The binder covered a mostly helical surface on a CBS domain-containing protein from Pseudomonadota. A hydrophobic patch edged with charged side chains formed much of the site, which continued past an acidic loop to a second nonpolar patch near the target's C-terminus.

Target sequence: MQVREILRVKGATLYTAAPQQSLAFAIDSMADLDVGSLVVMDGGKMVGMLTFREVLLALKGKAATAEQLTVGDVMVTNPVTAFPDMEANDLRRLMIDKRSRYLPVIEDDTLMGVISFLDVAKAVLEEQSFENKMLKSYIKNWPTDQQEA

Starting binder: SRMERLFAELIARMKELVDKYAPGDTELKDQIARVEAAGVDSDLFEDMISFLKNPGLTPSQLIKLVKALVHVLREFAETQAL

Folding the sequences together gives this model.
């Protein structure tokens, strides 16, 4: 299964922030939208990515408040990316190796969407479950001149 | 284990904040209870606890942060159940 298919099923909705917005605004956005990541956009281009991890690290032991920090101060500017023709298992391994739970999906410099580790894990498991159900169905419905047990 | 103690501490802090600042938010209370029942392992629990104790956050910001963290913990729980 390719990443393209996962995005098609999940949807390509982008939840965004701007670099000049406060970290407090980003926290509000994650809470209100029920998401763990925001794509940081500037002038119609992706300039970075902000996840709950960057929020936690930025505020850990800080003199600065969430009101004083901006998204641009704490965002990842060169995130690891995926592409639509990537195989889901290869993406799963990449996300584990890079310790990244959210990746932008890019094709020809175009942002296609965002994919989470949970999205990929569900897709891989669903594909395996479908194959197992098909195999079990063939065994139960196997045309045979012999008894079915 | 240390991980189980930190998770219990995180859950207790989230419940404390919700009881204090958003006692009528039954959906958030239910989500916290579901995450608690599922159990979660993460190396980020100390950071999450420290974050929920940050004196620079207003009550409104703390509740928004609890909601954002509950979303993340739900994703961890679903991933670990797979």
């Amino acid at each position: 299964m390719q990443v393209r298919e996962i995005l098609r099923v999940k949807g390509a909705t982008l939840y965004t922030a701007a670099p000049q917005q406060s970290l407090a605004f980003a926290i509000d956005s994650m809470a209100d939208l029920d998401v763990g990541s925001l794509v940081v956009m500037d002038g119609g281009k992706m300039v970075g990515m902000l996840t709950f991890r960057e929020v936690l690290l930025a505020l850990k032991g800080k003199a600065a408040t969430a009101e004083q920090l901006t998204v641009g101060d704490v965002m990842v500017t060169n995130p690891v990316t995926a592409f639509p023709d990537m195989e889901a298992n290869d993406l799963r391994r990449l996300m584990i190796d890079k310790r990244s739970r959210y990746l932008p999906v890019i094709e020809d410099d175009t942002l296609m969407g965002v994919i989470s580790f949970l999205d990929v894990a569900k897709a891989v498991l669903e594909e395996q479950s479908f194959e197992n159900k098909m195999l079990k169905s063939y065994i139960k419905n196997w045309p045979t001149d012999q008894q079915e047990a | 284990s240390r991980m189980e103690r930190l998770f219990a501490e995180l859950i207790a802090r989230m419940k404390e904040l919700v009881d204090k600042y958003a006692p009528g938010d039954t959906e958030l209370k239910d989500q916290i209870a579901r995450v608690e029942a599922a159990g979660v392992d993460s190396d980020l629990f100390e950071d999450m606890i420290s974050f929920l104790k940050n004196p620079g956050l207003t009550p409104s910001q703390l509740i928004k942060l609890v909601k954002a963290l509950v979303h993340v913990l739900r994703e961890f729980a679903e991933t670990q159940a797979l």

The binder's third helix lay against target Phe52, Leu56, Leu59 and Lys60, while its fourth ran past target Ala31 and Asp34 to Leu125. All structures and binding effects here were predicted by computation, and none was measured. Each candidate was made by mutating the running best binder.

The first candidate carried A68T, in the fourth helix, where alanine only grazed target Met30 and Ala31. The predicted interaction benefited greatly, and this became the running best. Threonine packed against Met30 and hydrogen-bonded to the Ala31 backbone, probably filling space that alanine had left empty.

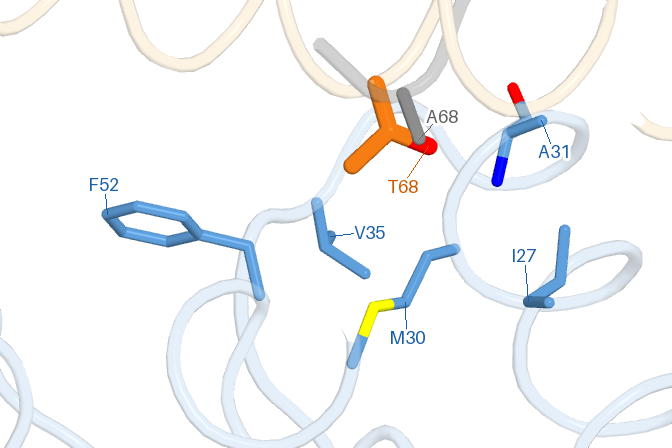
A68T, with the old side chain in gray, the new one in orange, and target Ile27, Met30, Ala31, Val35 and Phe52 in blue. Only one of the repeated predictions is pictured each time, with dashes for its possible hydrogen bonds; only those that persist from model to model count as bonds in the text.

N54E changed a loop asparagine that hydrogen-bonded to the backbone of target Leu59 and Lys62. Computed affinity fell sharply relative to the running best. Glutamate bonded to the backbone of target Gly61 instead, and binder Met48 lost touch with target Leu56. Unlike an amide, a carboxylate cannot donate hydrogen bonds to backbone carbonyls, which may explain the cost.

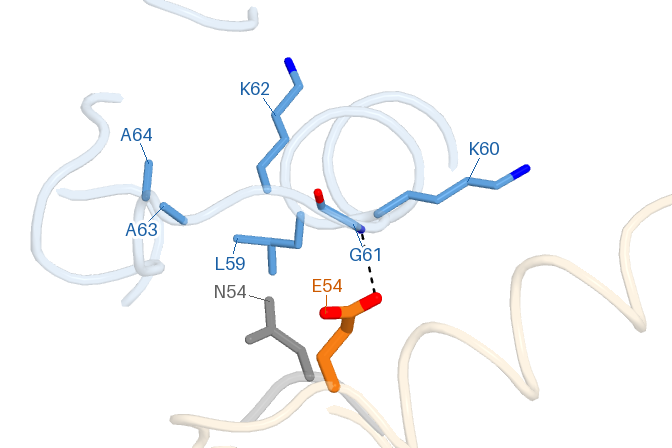
N54E beside the target stretch from Leu59 to Ala64.

D47K reversed the charge of a third-helix aspartate that rested on target Leu56 and formed a salt bridge with Lys60. Following this mutation, the target was expected to be bound far worse. No reliable pose emerged, so repulsion from target Lys60 and nearby Arg53 was only a plausible guess.

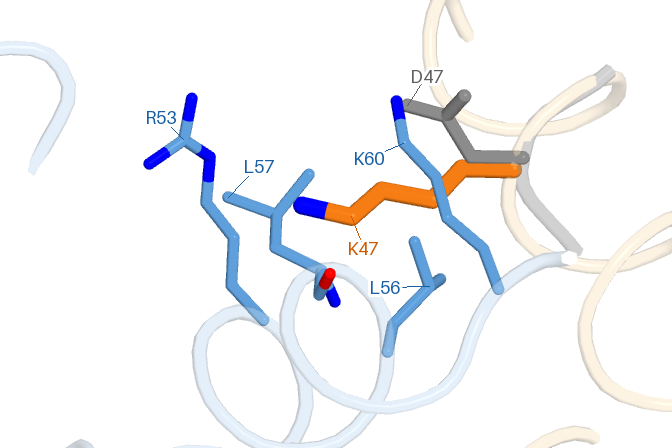
D47K laid onto the running best's pose, with target Arg53, Leu56, Leu57 and Lys60.

The next candidate combined D47A, at that same aspartate, with G56S, at a loop glycine that skimmed target Ala63, Ala64 and Thr65. The modelled effect on binding was strongly unfavorable. Alanine hardly reached target Leu56 or Lys60, and serine just brushed Thr65. Losing both charge and packing at binder position 47 seemed the likelier cause, although neither mutation was tried alone.

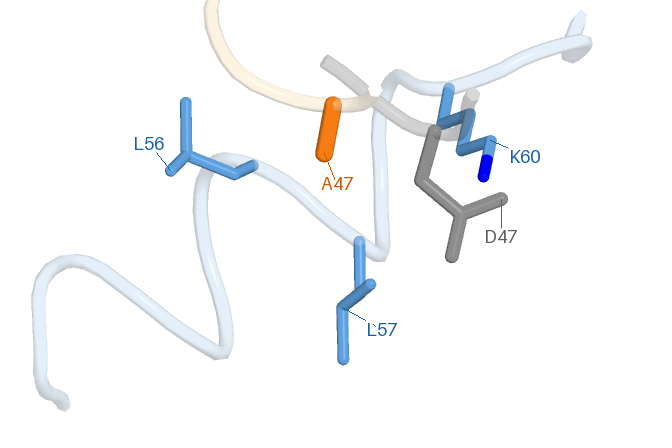
D47A facing target Leu56, Leu57 and Lys60.

L82A shortened the binder's last residue, which sat against target Ala121, Lys122 and Leu125. The substitution greatly reduced predicted affinity. Alanine kept only glancing contact with Ala121 and Leu125, suggesting that the leucine, even at the chain's end, buried valuable nonpolar surface.

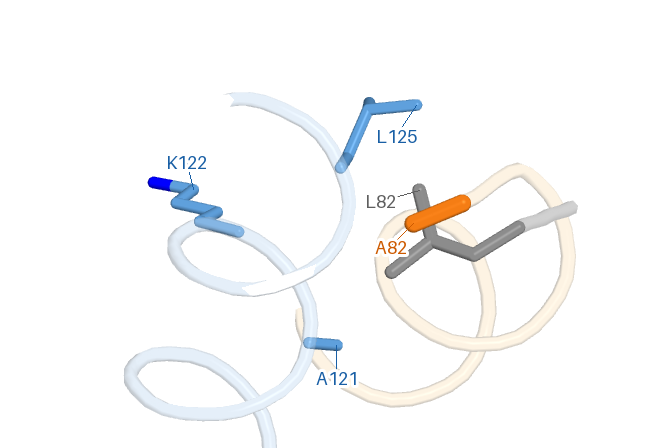
L82A near target Ala121, Lys122 and Leu125.

L69A and F76D came together in the fourth helix, where Leu69 had no persistent target contact and Phe76 leaned on target Phe52 and Arg101. The pair left the binder's modelled hold tighter, and both were carried forward. Asp76 formed a salt bridge with target Arg101, as did binder Asp43, while Ala69 settled against target Phe52. Better charge pairing, a closer approach allowed by the small alanine, or both could have been responsible.

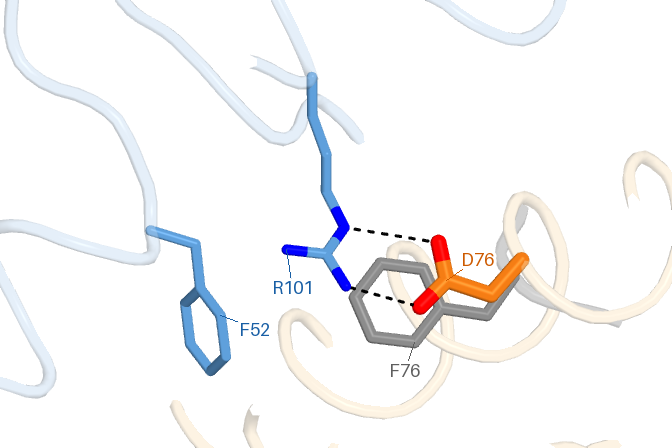
F76D with target Phe52 and Arg101.

D47W and G56Y replaced the aspartate paired with target Lys60 and the glycine lightly touching target Thr65. The computed interaction suffered. Tryptophan spread across target Arg53, Leu56, Leu57 and Lys60, and tyrosine met target Ala63. The added packing did not explain the result; the salt bridge was gone, but the binder's loop may also have needed glycine's flexibility.

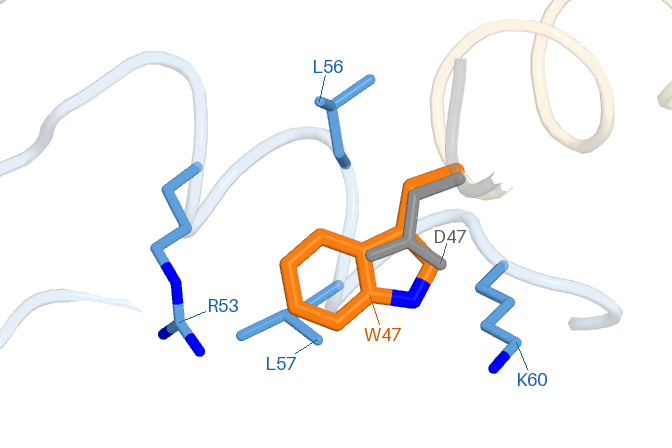
D47W among target Arg53, Leu56, Leu57 and Lys60.

T68I altered the threonine that now lay against target Met30 and Phe52. Predicted affinity stayed about level, and threonine was retained. Isoleucine kept both contacts and added target Ile27 and Ala31. Since it has no hydroxyl, filling this space with a branched side chain probably mattered more than hydrogen bonding.

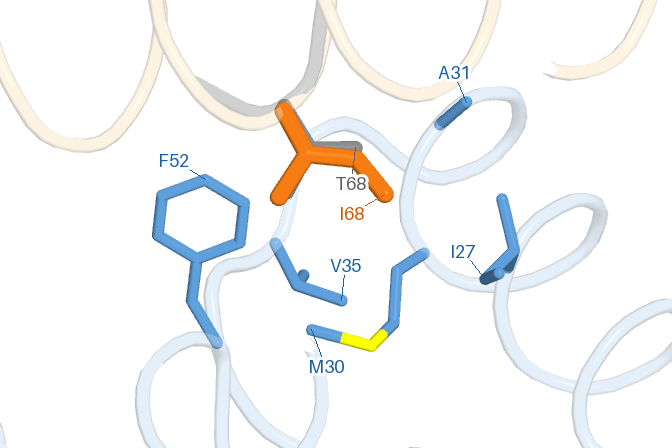
T68I surrounded by target Ile27, Met30, Ala31 and Phe52.

H71Y exchanged a fourth-helix histidine that touched target Val35 and hydrogen-bonded to both the side chain and backbone of Asp34. Afterward, the target was expected to be bound about as well as before, so histidine stayed. Tyrosine lay along target Asp34, Val35 and Gly36, its broader packing perhaps offsetting the lost hydrogen bonds.

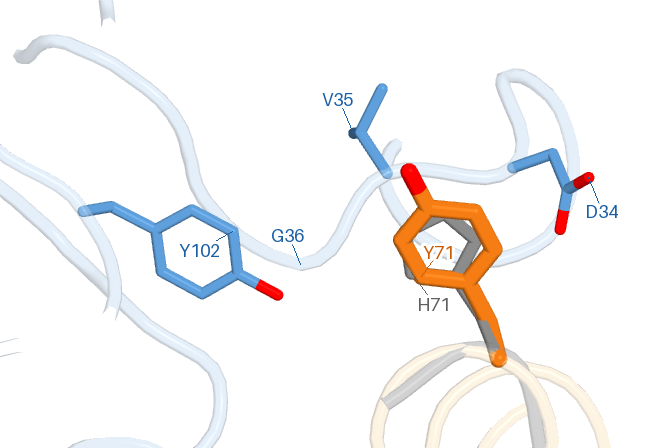
H71Y next to target Asp34, Val35, Gly36 and Tyr102.

D47K was then tried in the background containing binder Ala69 and Asp76, where the aspartate still contacted target Leu56 and Lys60. Its computed effect was unfavorable. Lysine packed against target Leu56 and Leu57 but gave up the salt bridge and came close to Arg53, consistent with repulsion from a basic patch.

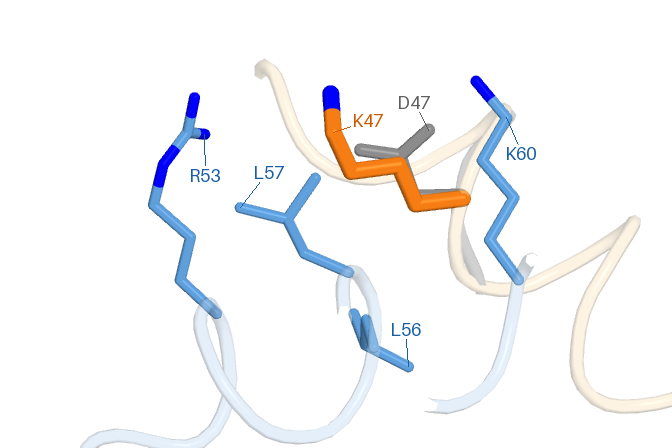
D47K alongside target Arg53, Leu56, Leu57 and Lys60.

Q61F replaced a glutamine, early in the fourth helix, that hydrogen-bonded to target Glu67. The substitution reduced modelled affinity. The ring found target Ala24, Ile27, Leu59 and Ala66, but the hydrogen bond disappeared, and binder Asn54 and Leu57 both lost their contacts with target Leu59. Phenylalanine may have gained its packing by displacing the binder's neighboring loop.

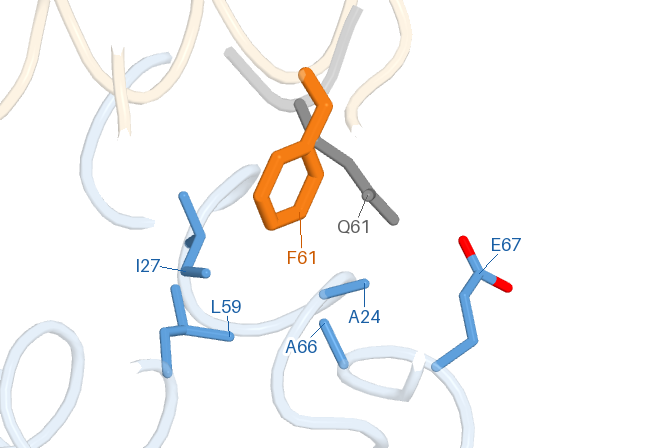
Q61F with target Ala24, Ile27, Leu59, Ala66 and Glu67.

R74K and E78P changed two fourth-helix residues that formed salt bridges with target Asp34 and Lys122, respectively. They left the predicted hold looser. Lysine found no lasting partner, and proline kept only the glutamate's contact with target Leu118. Either missing bridge could have contributed, as could proline's tendency to distort a helix.

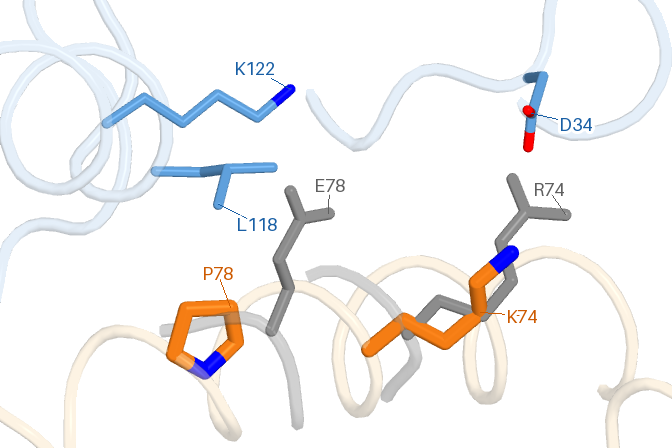
R74K and E78P opposite target Asp34, Leu118 and Lys122.

Another candidate joined R74K, at the arginine bridging to target Asp34, with A69I, at the alanine touching target Phe52. The modelled interaction suffered. Neither new side chain held a steady contact with the target. Lysine may have lacked arginine's reach, and isoleucine may have been too bulky to tuck in, but their shares could not be separated.

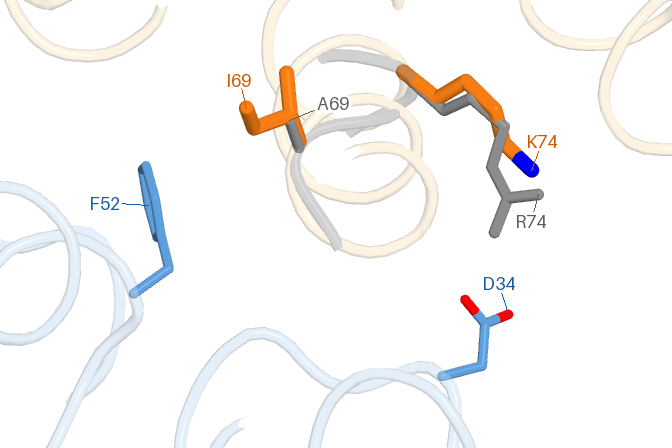
A69I and R74K with target Asp34 and Phe52.

F51V trimmed a third-helix phenylalanine lying on target Phe52, Leu56 and Leu59. Predicted affinity rose, making this candidate the running best. Valine contacted target Leu56, Leu59 and Lys60, while binder Leu44 reached target Arg53 and binder Leu65 reached target Phe52. Removing the rigid ring probably let the surrounding side chains seat more comfortably.

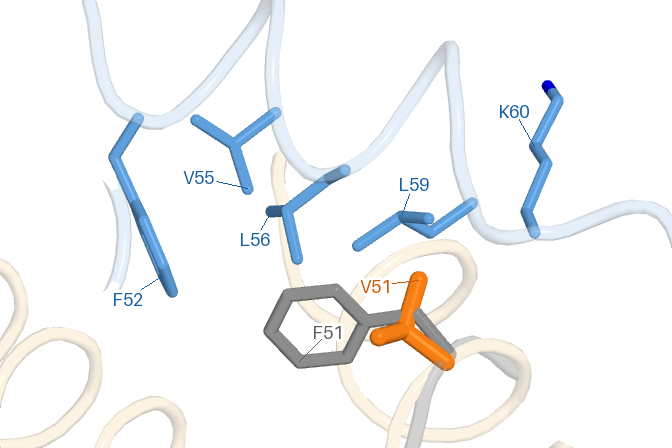
F51V against target Phe52, Val55, Leu56, Leu59 and Lys60.

K64N changed a fourth-helix lysine that touched target Ala31 and paired with Asp32. With this mutation, the target was predicted to be bound about equally well, and lysine was kept. Asparagine preserved the Ala31 contact and hydrogen-bonded to target Asp28, apparently trading one polar partner for a comparable one.

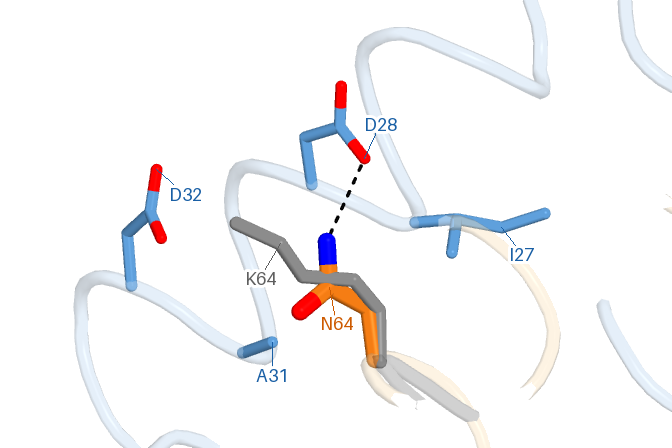
K64N near target Asp28, Ala31 and Asp32.

D47W was next made alone, with the aspartate still against target Leu56 and bridged to Lys60. Its computed effect was essentially null, and aspartate remained. Tryptophan again covered target Arg53, Leu56, Leu57 and Lys60, so broad packing could apparently stand in for the salt bridge. That cast suspicion on G56Y in the earlier pair, though binder position 51 had also changed since then.

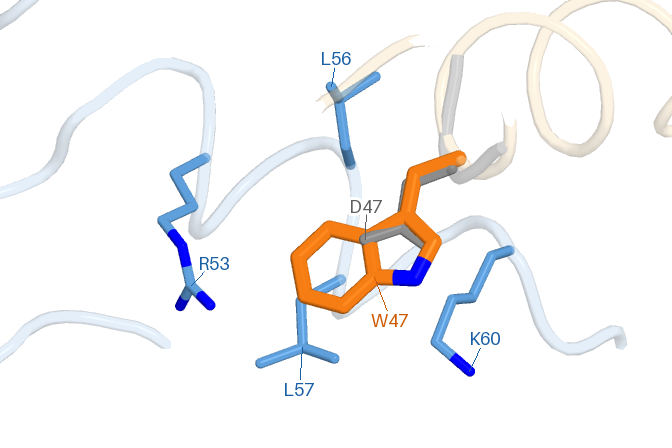
D47W across target Arg53, Leu56, Leu57 and Lys60.

S42N and T79I altered a loop serine hydrogen-bonded to target Arg101 and a fourth-helix threonine resting on target Phe117. They left the modelled hold much as it was, and neither was adopted. Isoleucine added contact with target Leu118, while asparagine scarcely reached Arg101, whose salt bridge with binder Asp43 gave way to one with binder Glu75. Gains and losses may have cancelled.

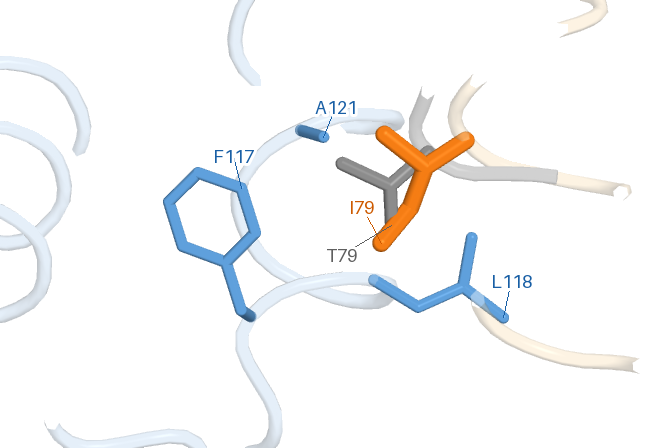
T79I beside target Phe117, Leu118 and Ala121.

V51M lengthened the side chain facing target Leu56, Leu59 and Lys60. Computed affinity stayed roughly level, so valine was retained. Methionine kept both leucine contacts and exchanged target Lys60 for Phe52, suggesting that a longer residue was acceptable here if it could bend.

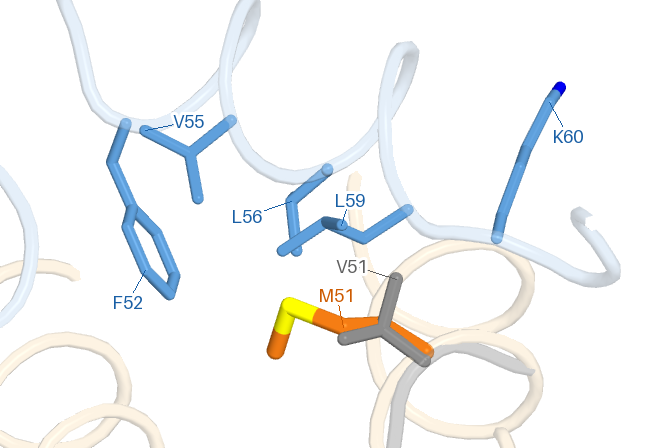
V51M with target Phe52, Leu56, Leu59 and Lys60.

L57M replaced a loop leucine in contact with target Leu59. The substitution was about neutral for predicted affinity and was not carried forward. Methionine made the same contact, presumably supplying similar nonpolar surface.

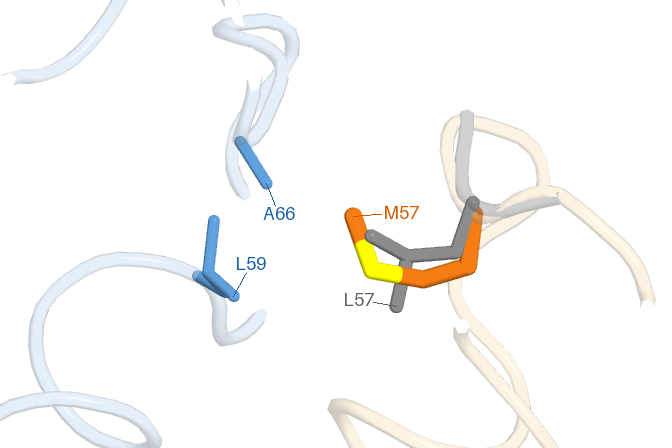
L57M near target Leu59 and Ala66.

The best design overall was the F51V candidate, which also carried A68T, L69A and F76D. It was predicted to bind far better than the start, with a confidently modelled interface.

Final binder: SRMERLFAELIARMKELVDKYAPGDTELKDQIARVEAAGVDSDLFEDMISVLKNPGLTPSQLIKLVKTAVHVLREDAETQAL

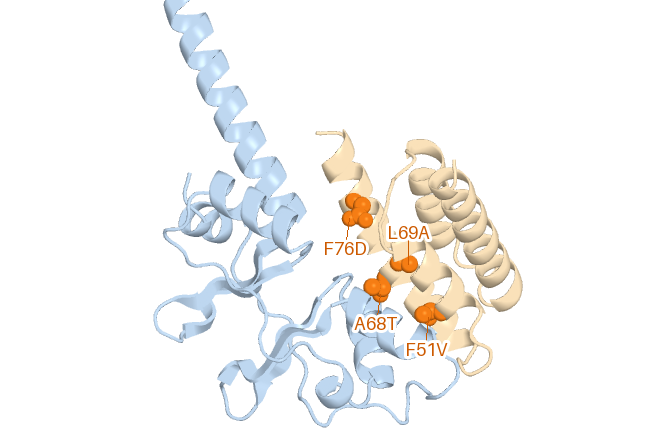
The final complex, with the target in pale blue, the binder in pale orange and the side chains that differ from the start as orange spheres.

Taken together, the predictions favored modest side chains over the target's central hydrophobic patch: threonine or isoleucine at binder position 68, and valine or methionine in place of phenylalanine at 51. They also favored binder Ala69 and Asp76 as a pair, with the acid facing target Arg101. At the ends of the interface, they preferred binder Leu82 on the target's C-terminal helix, and the amides of binder Asn54 and Gln61 for hydrogen bonds. Binder position 47 needed either aspartate's charge or tryptophan's broad packing. Binder Arg74 and Glu78 looked worth keeping for their salt bridges, and Gly56 perhaps for its flexibility, though all three were changed only in pairs. Binder positions 42, 57, 64, 71 and 79 tolerated the alternatives tried. The changes to avoid in the binder, by these predictions, were a positive charge at 47, glutamate at 54, phenylalanine at 61, a short side chain at 68 or 82, and probably proline within the fourth helix.